Interviewer: The target is an HPt domain-containing protein from Bacteria candidate phyla.

Target sequence: MNDQALVLDMKDLLRNAGDDRELLDELADTFVEEVPGWIGRLRAAVSSGDTGETFSVAHSLNGAVAFFKAAAVQRAAAELEAMGLAARLDGAPERLDRLEAHLRELVEVLRAAPWRR

Starting antibody Fv: VH: EVQLQESGPSLVKPSQTLSLTCSVTGDSVTSNAWSWIRKFPGNKLEYMGYIFPRGRTLYHPSLKSRISITRDTSKNQYYLQLNSVTTEDTATYYCASFAGDVWGAGTTVTVSS VL: DIVLTQSPATLSVTPGDSVSLSCRASQSVNNNLHWYQQKSHESPRLLIKYASTLNSGIPSRFSGSGSGTDFTLSINSVETEDFGMYFCQQIDDQPSTFGGGTKLEIK

Computed backbone of the complex, before any changes:
Amino acid sequence: MNDQALVLDMKDLLRNAGDDRELLDELADTFVEEVPGWIGRLRAAVSSGDTGETFSVAHSLNGAVAFFKAAAVQRAAAELEAMGLAARLDGAPERLDRLEAHLRELVEVLRAAPWRR
Amino acid sequence: EVQLQESGPSLVKPSQTLSLTCSVTGDSVTSNAWSWIRKFPGNKLEYMGYIFPRGRTLYHPSLKSRISITRDTSKNQYYLQLNSVTTEDTATYYCASFAGDVWGAGTTVTVSS
Amino acid sequence: DIVLTQSPATLSVTPGDSVSLSCRASQSVNNNLHWYQQKSHESPRLLIKYASTLNSGIPSRFSGSGSGTDFTLSINSVETEDFGMYFCQQIDDQPSTFGGGTKLEIK
Repeated sequence: MNDQALVLDMKDLLRNAGDDRELLDELADTFVEEVPGWIGRLRAAVSSGDTGETFSVAHSLNGAVAFFKAAAVQRAAAELEAMGLAARLDGAPERLDRLEAHLRELVEVLRAAPWRR
Repeated sequence: EVQLQESGPSLVKPSQTLSLTCSVTGDSVTSNAWSWIRKFPGNKLEYMGYIFPRGRTLYHPSLKSRISITRDTSKNQYYLQLNSVTTEDTATYYCASFAGDVWGAGTTVTVSS
Repeated sequence: DIVLTQSPATLSVTPGDSVSLSCRASQSVNNNLHWYQQKSHESPRLLIKYASTLNSGIPSRFSGSGSGTDFTLSINSVETEDFGMYFCQQIDDQPSTFGGGTKLEIK
């Protein structure tokens, strides 16, 4: 039941990128570049009770991470997305803390990934 | 609001090249990943390929030898080129966002002598 | 390629009925499955993403469930505007693939 293990199947990711290491690098670099902005916007939205912005940012993040199949990040983003959609943010700060932790771990994994030059 | 609109010929002869245009409004063609999808007679949908924000592409393996997806950032458009078409390429062609939340209206292309 | 099998091929119902549409994958796709509606002369419309997340603007009578290989789209109290084709799509493995569709029609 614990989904804290961050495991990326590197062979699967490369195959899903058509064995194009440069494409996979581009996707990883773009994602890593966006993470600080997503965290900042989500933190501000959750703090101010902005359910629409919470939904919008979580939705964008969840779409962007889908290619990497990082299950923990996907689940944490989907939870915030659903909370924003339902306009109920009870517990959102704790969910955001978990998402941020998973994102930092994913960023480290992507920067160190063996397919990168 | 993002909108997509396909344009191009409705009839193409076998062995010719099918060329379609997707016009993007409400977003920059470089701000998202975009796709071409087609729907064959009989309701079979097939993803053909994608173009990513920095211009790299990913193609369906079965089309890789004859497909090209490109873009023109000054016109905010992206393009499908499918070489050496046969009657089996007859389909409705859609442009869509990578996430699948925005689709063009579709354009029907018949490949016939 | 991952094959998605949708059943039934056609489902005839009266407005107000509640229905379930099935999508089965030839191998696990985890939660990487989307549902689309396509009405006559329209483009596909994303209903459900990642098996169970309702897309923005989609009525709450639509819901999705399942994971792995077996997925269900449920419509609680079908409305006349819901008649049309429904497709599932897997985004777990390239090439992304679609099911053959279920036609929802008035009885």

All structures and outcomes here are a model's predictions, unverified by measurement.

What does H:Phe52 to Leu do, in CDR-H2? Numbering is sequential along each chain, with H: for heavy, L: for light and no prefix for the target.

Designer: Predicted binding is far weaker. The phenylalanine rests against Leu23 and Leu27, and with leucine the model cannot place the antibody reliably. The smaller side chain probably covers this hydrophobic patch less well.

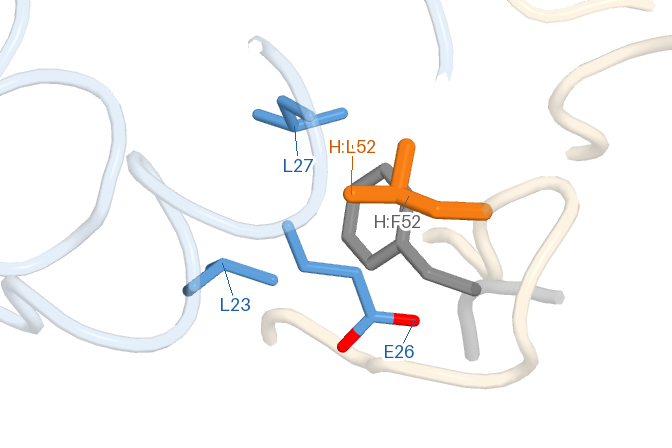
H:Phe52 to Leu near Leu23, Glu26 and Leu27, with the old side chain gray, the new one orange and target residues blue. Here and below, any dashes link polar atoms that lie close in one sampled model; the discussion ignores those that don't recur across predictions.

Interviewer: What about L:Thr53 to Gln, in CDR-L2?

Designer: The calculation favors it, making this mutant the best design so far. Threonine only grazes Glu81, whereas glutamine hydrogen-bonds to Asn62. Its extra length seems to bring one amide within reach of the other.

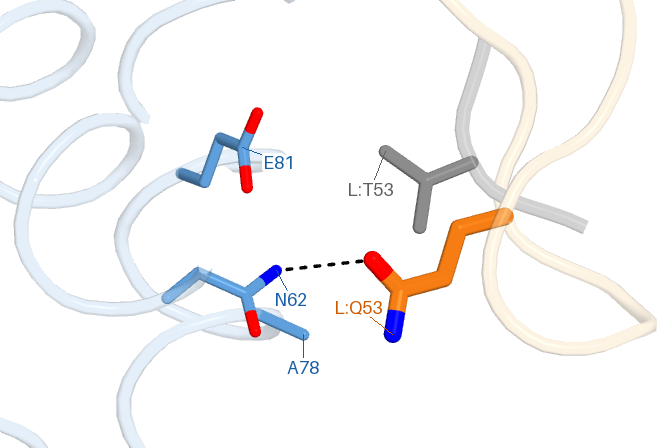
L:Thr53 to Gln, with Asn62, Ala78 and Glu81.

Interviewer: On that background, how does H:Leu58 to Phe fare?

Designer: It comes out far behind in the prediction. This CDR-H2 leucine nestles against Ala17 and Leu23, and the mutant has no dependable binding pose. A rigid ring may be too bulky for the space.

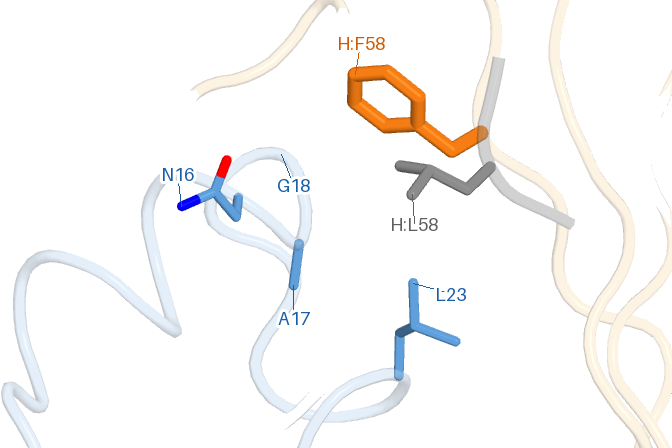
H:Leu58 to Phe beside Asn16, Ala17, Gly18 and Leu23.

Interviewer: And H:Phe52 to Leu again, now with L:Gln53 present?

Designer: It is still strongly disfavored by the calculation. The pose again becomes uncertain, so the added light-chain hydrogen bond apparently cannot make up for losing the ring against Leu23 and Leu27.

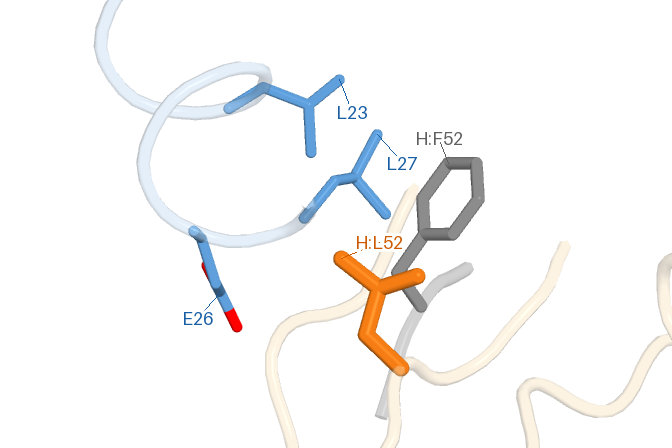
H:Phe52 to Leu, shown with Leu23, Glu26 and Leu27.

Interviewer: What happens with L:Tyr50 to Asp, in CDR-L2?

Designer: That mutant is a poorer predicted binder. Tyrosine lies against Ala66, while aspartate finds no lasting partner, and H:Asp101 in CDR-H3 loses its hydrogen bond to His59. A short, charged group is probably a poor cover for alanine's nonpolar surface.

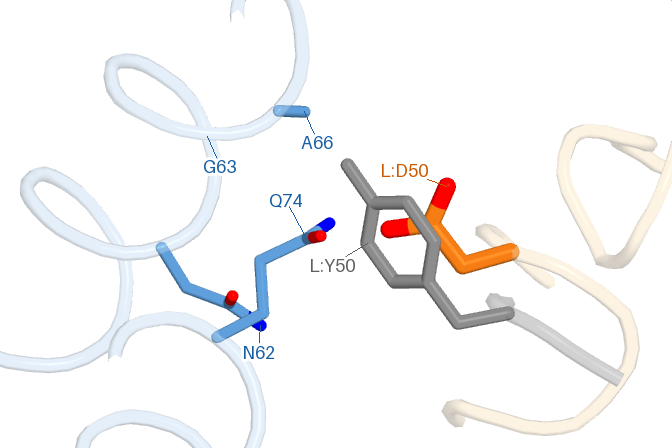
L:Tyr50 to Asp, with Asn62, Gly63, Ala66 and Gln74.

Interviewer: How about L:Gln94 to Thr, in CDR-L3?

Designer: Predicted binding is essentially unchanged, so glutamine stays. Both residues sit against Asn16 and hydrogen-bond to it through their own backbone. Threonine adds a bond to the backbone of Asn16, without any clear benefit.

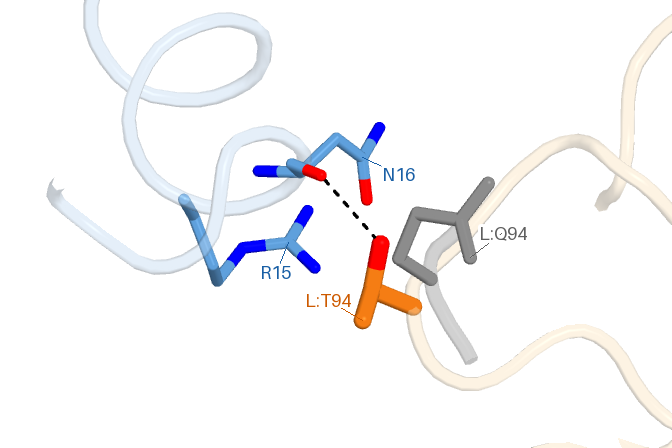
L:Gln94 to Thr beside Arg15 and Asn16.

Interviewer: And L:Ile91 to Thr, in the same loop?

Designer: This one comes out ahead in the prediction and is carried forward. Neither residue keeps steady contact with the target, although L:Tyr50 now also leans on Gln74. The smaller side chain might let its neighbors settle differently, but the contacts don't establish a cause.

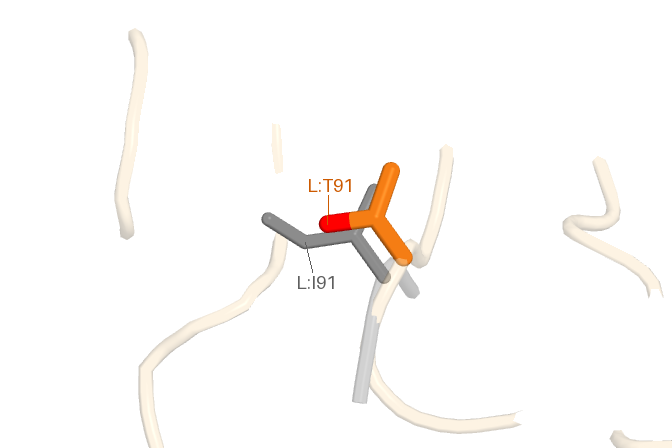
L:Ile91 to Thr, with no target residue near enough to draw.

Interviewer: What does L:Gln53 to Trp do?

Designer: Predicted binding is much weaker than for the best design so far. Tryptophan spreads over Gln74, Arg75 and Ala78 but gives up the bond to Asn62. L:Lys49 also loses its hydrogen bond to His59, and L:Tyr50 its contact with Ala66. H:Arg54 gains a hydrogen bond to Thr30 and H:Arg56 a salt bridge to Glu26, yet these apparently cannot offset the disruption around the large ring.

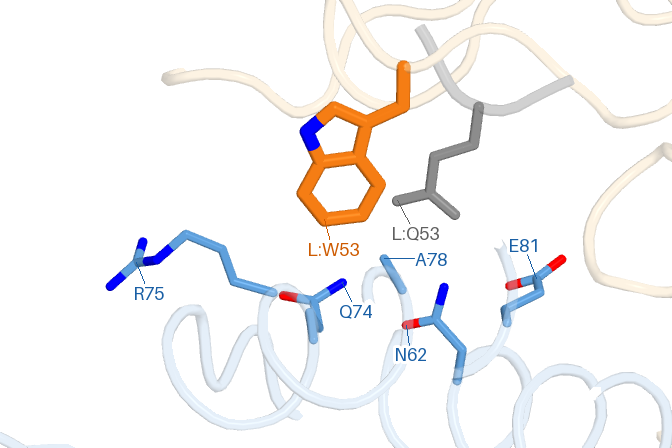
L:Gln53 to Trp among Asn62, Gln74, Arg75, Ala78 and Glu81.

Interviewer: What about L:Gln94 to His?

Designer: It is a better predicted binder and becomes the best design so far. Histidine keeps the backbone hydrogen bond and packing at Asn16, and also reaches Gly18. A flat ring can lie close to glycine, which may supply what threonine did not. The gain comes even though L:Asp92 now sits near the like-charged Asp12.

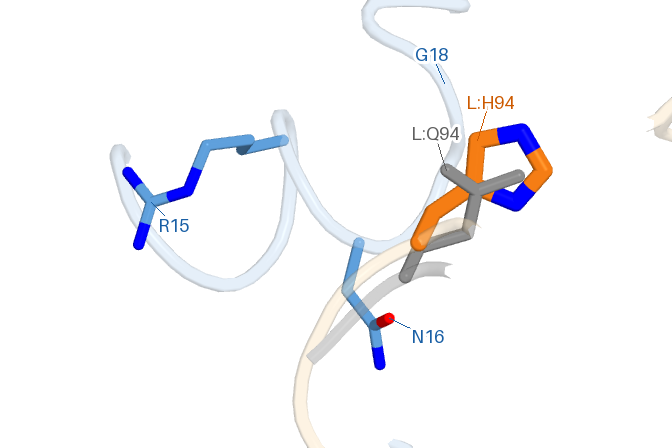
L:Gln94 to His, with Arg15, Asn16 and Gly18.

Interviewer: Does L:Leu54 to Tyr, in CDR-L2, change anything?

Designer: The prediction is about level, and leucine is retained. Either side chain merely brushes Leu85, so the ring seems to have little to work with at this edge of the interface.

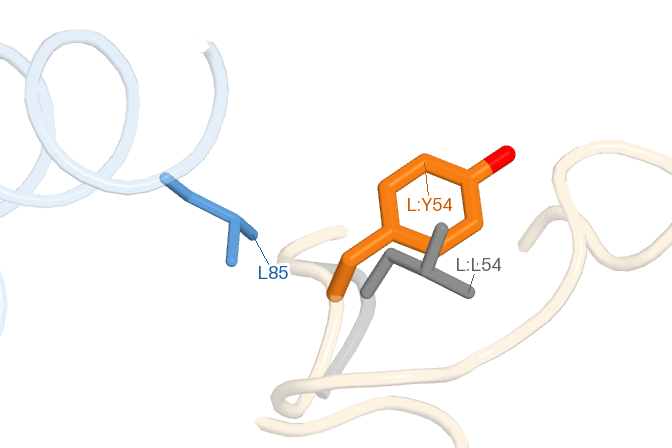
L:Leu54 to Tyr near Leu85.

Interviewer: How does L:Asp92 to His fare, in CDR-L3?

Designer: The calculation strongly disfavors it. Histidine keeps the backbone hydrogen bond to Lys69 and rests against that residue, but forfeits aspartate's salt bridge. The contact of L:His94 with Gly18 and the bond from H:Asp101 to His59 also disappear. Removing a negative charge near Asp12 seems not to compensate, nor do new contacts, including salt bridges from L:Asp93 to Lys69 and H:Arg54 to Asp29.

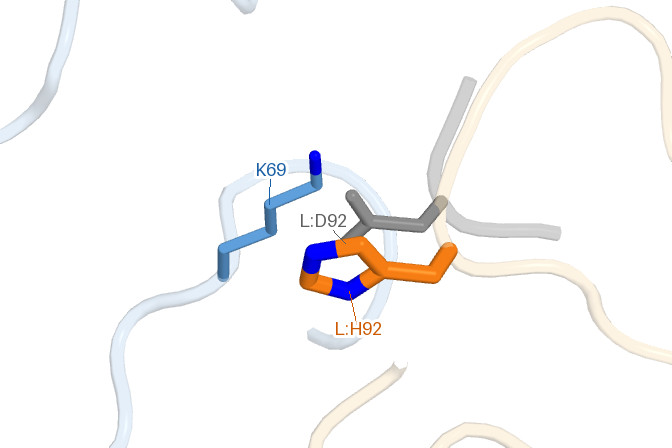
L:Asp92 to His beside Lys69.

Interviewer: And L:Ser56 to Gly, in CDR-L2?

Designer: Predicted binding hardly moves, so serine stays. It lies against Phe55, while glycine only skims Leu85. That suggests the small contact with Phe55 contributes little.

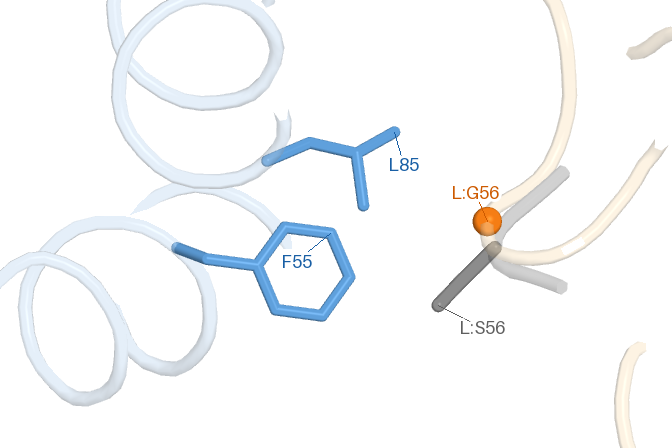
L:Ser56 to Gly, with Phe55 and Leu85.

Interviewer: What happens with H:Arg54 to Asp, in CDR-H2?

Designer: The mutant falls far behind in the prediction. Arginine forms a salt bridge with Glu33, hydrogen-bonds to Thr30, and holds Glu26 through packing and a backbone hydrogen bond. With aspartate, no trustworthy pose emerges. It is shorter, and its charge is probably repelled by this acidic helix face.

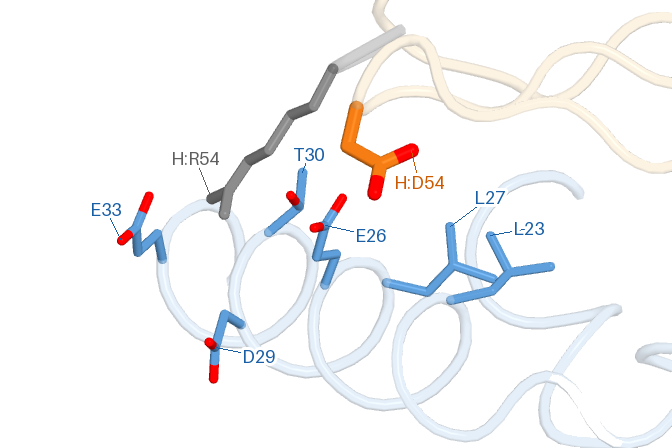
H:Arg54 to Asp, with Leu23, Glu26, Leu27, Asp29, Thr30 and Glu33.

Interviewer: What about L:Gln53 to Leu?

Designer: This is a much poorer predicted binder. Leucine settles against Ala78, but its side chain cannot hydrogen-bond to Asn62. The bond from L:Lys49 to His59 is lost, as with tryptophan, and L:His94 leaves Gly18. Since leucine is near glutamine's size, the position seems to need polar chemistry as well as reach.

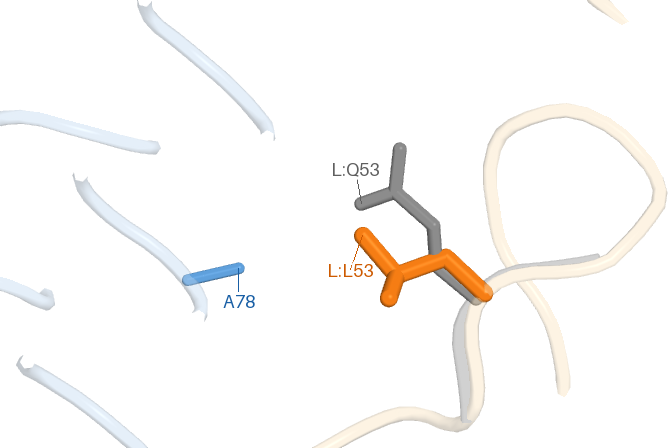
L:Gln53 to Leu near Ala78, with the old binder laid onto the new pose.

Interviewer: And L:Lys49 to Asn, in the framework?

Designer: Predicted binding becomes far weaker. Lysine hydrogen-bonds to His59 and forms a salt bridge with Glu81, whereas asparagine scarcely reaches His59. H:Arg56 gains packing on Glu26, but L:His94 loses Gly18. Lysine's length and charge probably both matter.

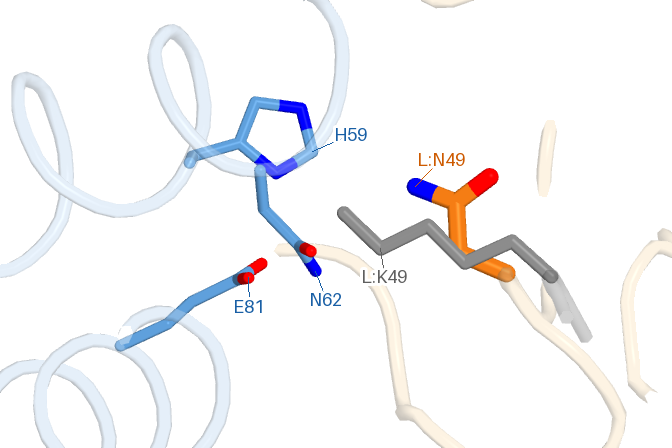
L:Lys49 to Asn, with His59, Asn62 and Glu81.

Interviewer: How does L:Asp92 to Glu compare?

Designer: It too is heavily disfavored by the calculation. Glutamate preserves the salt bridge and backbone hydrogen bond to Lys69, and adds packing there and a backbone bond to Asn16. The only lost contact is L:His94 with Gly18, which hardly explains so large a drop. Since histidine here also costs that contact, aspartate's compact shape may suit the loop.

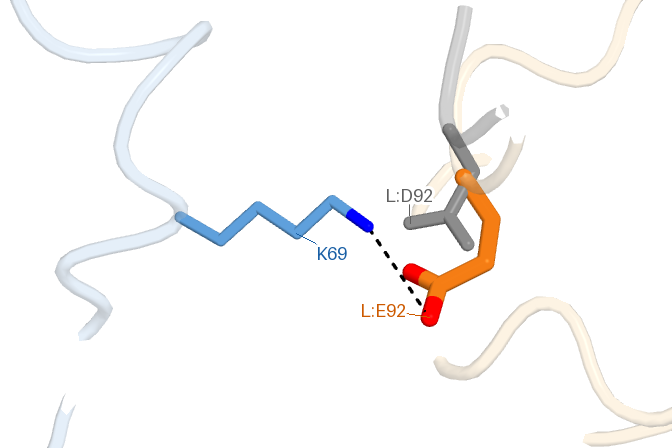
L:Asp92 to Glu beside Lys69.

Interviewer: Which design is best overall?

Designer: The one combining L:Thr53 to Gln, L:Ile91 to Thr and L:Gln94 to His. It is a far better predicted binder than the start, with a confidently modelled interface.

Its sequence: VH: EVQLQESGPSLVKPSQTLSLTCSVTGDSVTSNAWSWIRKFPGNKLEYMGYIFPRGRTLYHPSLKSRISITRDTSKNQYYLQLNSVTTEDTATYYCASFAGDVWGAGTTVTVSS VL: DIVLTQSPATLSVTPGDSVSLSCRASQSVNNNLHWYQQKSHESPRLLIKYASQLNSGIPSRFSGSGSGTDFTLSINSVETEDFGMYFCQQTDDHPSTFGGGTKLEIK

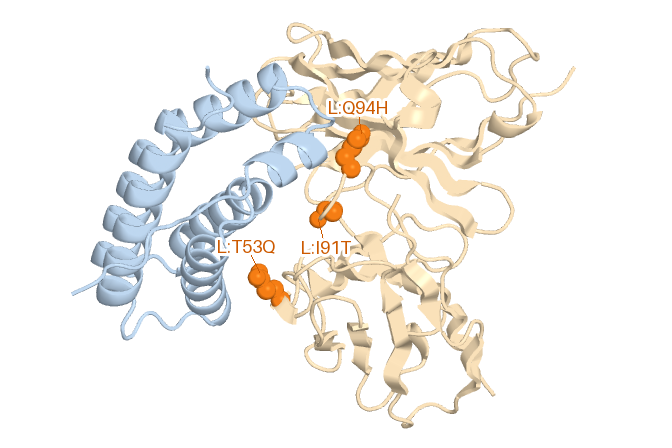
The whole final complex, with the target pale blue, the binder pale orange and side chains that differ from the start as orange spheres.

Interviewer: So what does this target want from a binder?

Designer: On the heavy chain, the predictions favor aromatic H:Phe52 against Leu23 and Leu27, the smaller H:Leu58 against Ala17 and Leu23, and positive H:Arg54 facing Glu26 and Glu33. H:Arg56 pairs with Asp20 and Glu22, and H:Asp101 with His59, though neither is varied here.

On the light chain, they favor long, positive L:Lys49 for His59 and Glu81, aromatic L:Tyr50 over Ala66 and Gln74, and polar L:Gln53 for Asn62. In CDR-L3 they prefer small L:Thr91, short, acidic L:Asp92 at Lys69, and the ring of L:His94 against Asn16 and Gly18. L:Leu54 and L:Ser56 appear more tolerant.

They argue against shrinking H:Phe52, enlarging H:Leu58 or L:Asp92, putting an acid at H:Arg54 or L:Tyr50, swapping L:Lys49 for a short neutral residue, and trading the hydrogen bond of L:Gln53 for hydrophobic packing.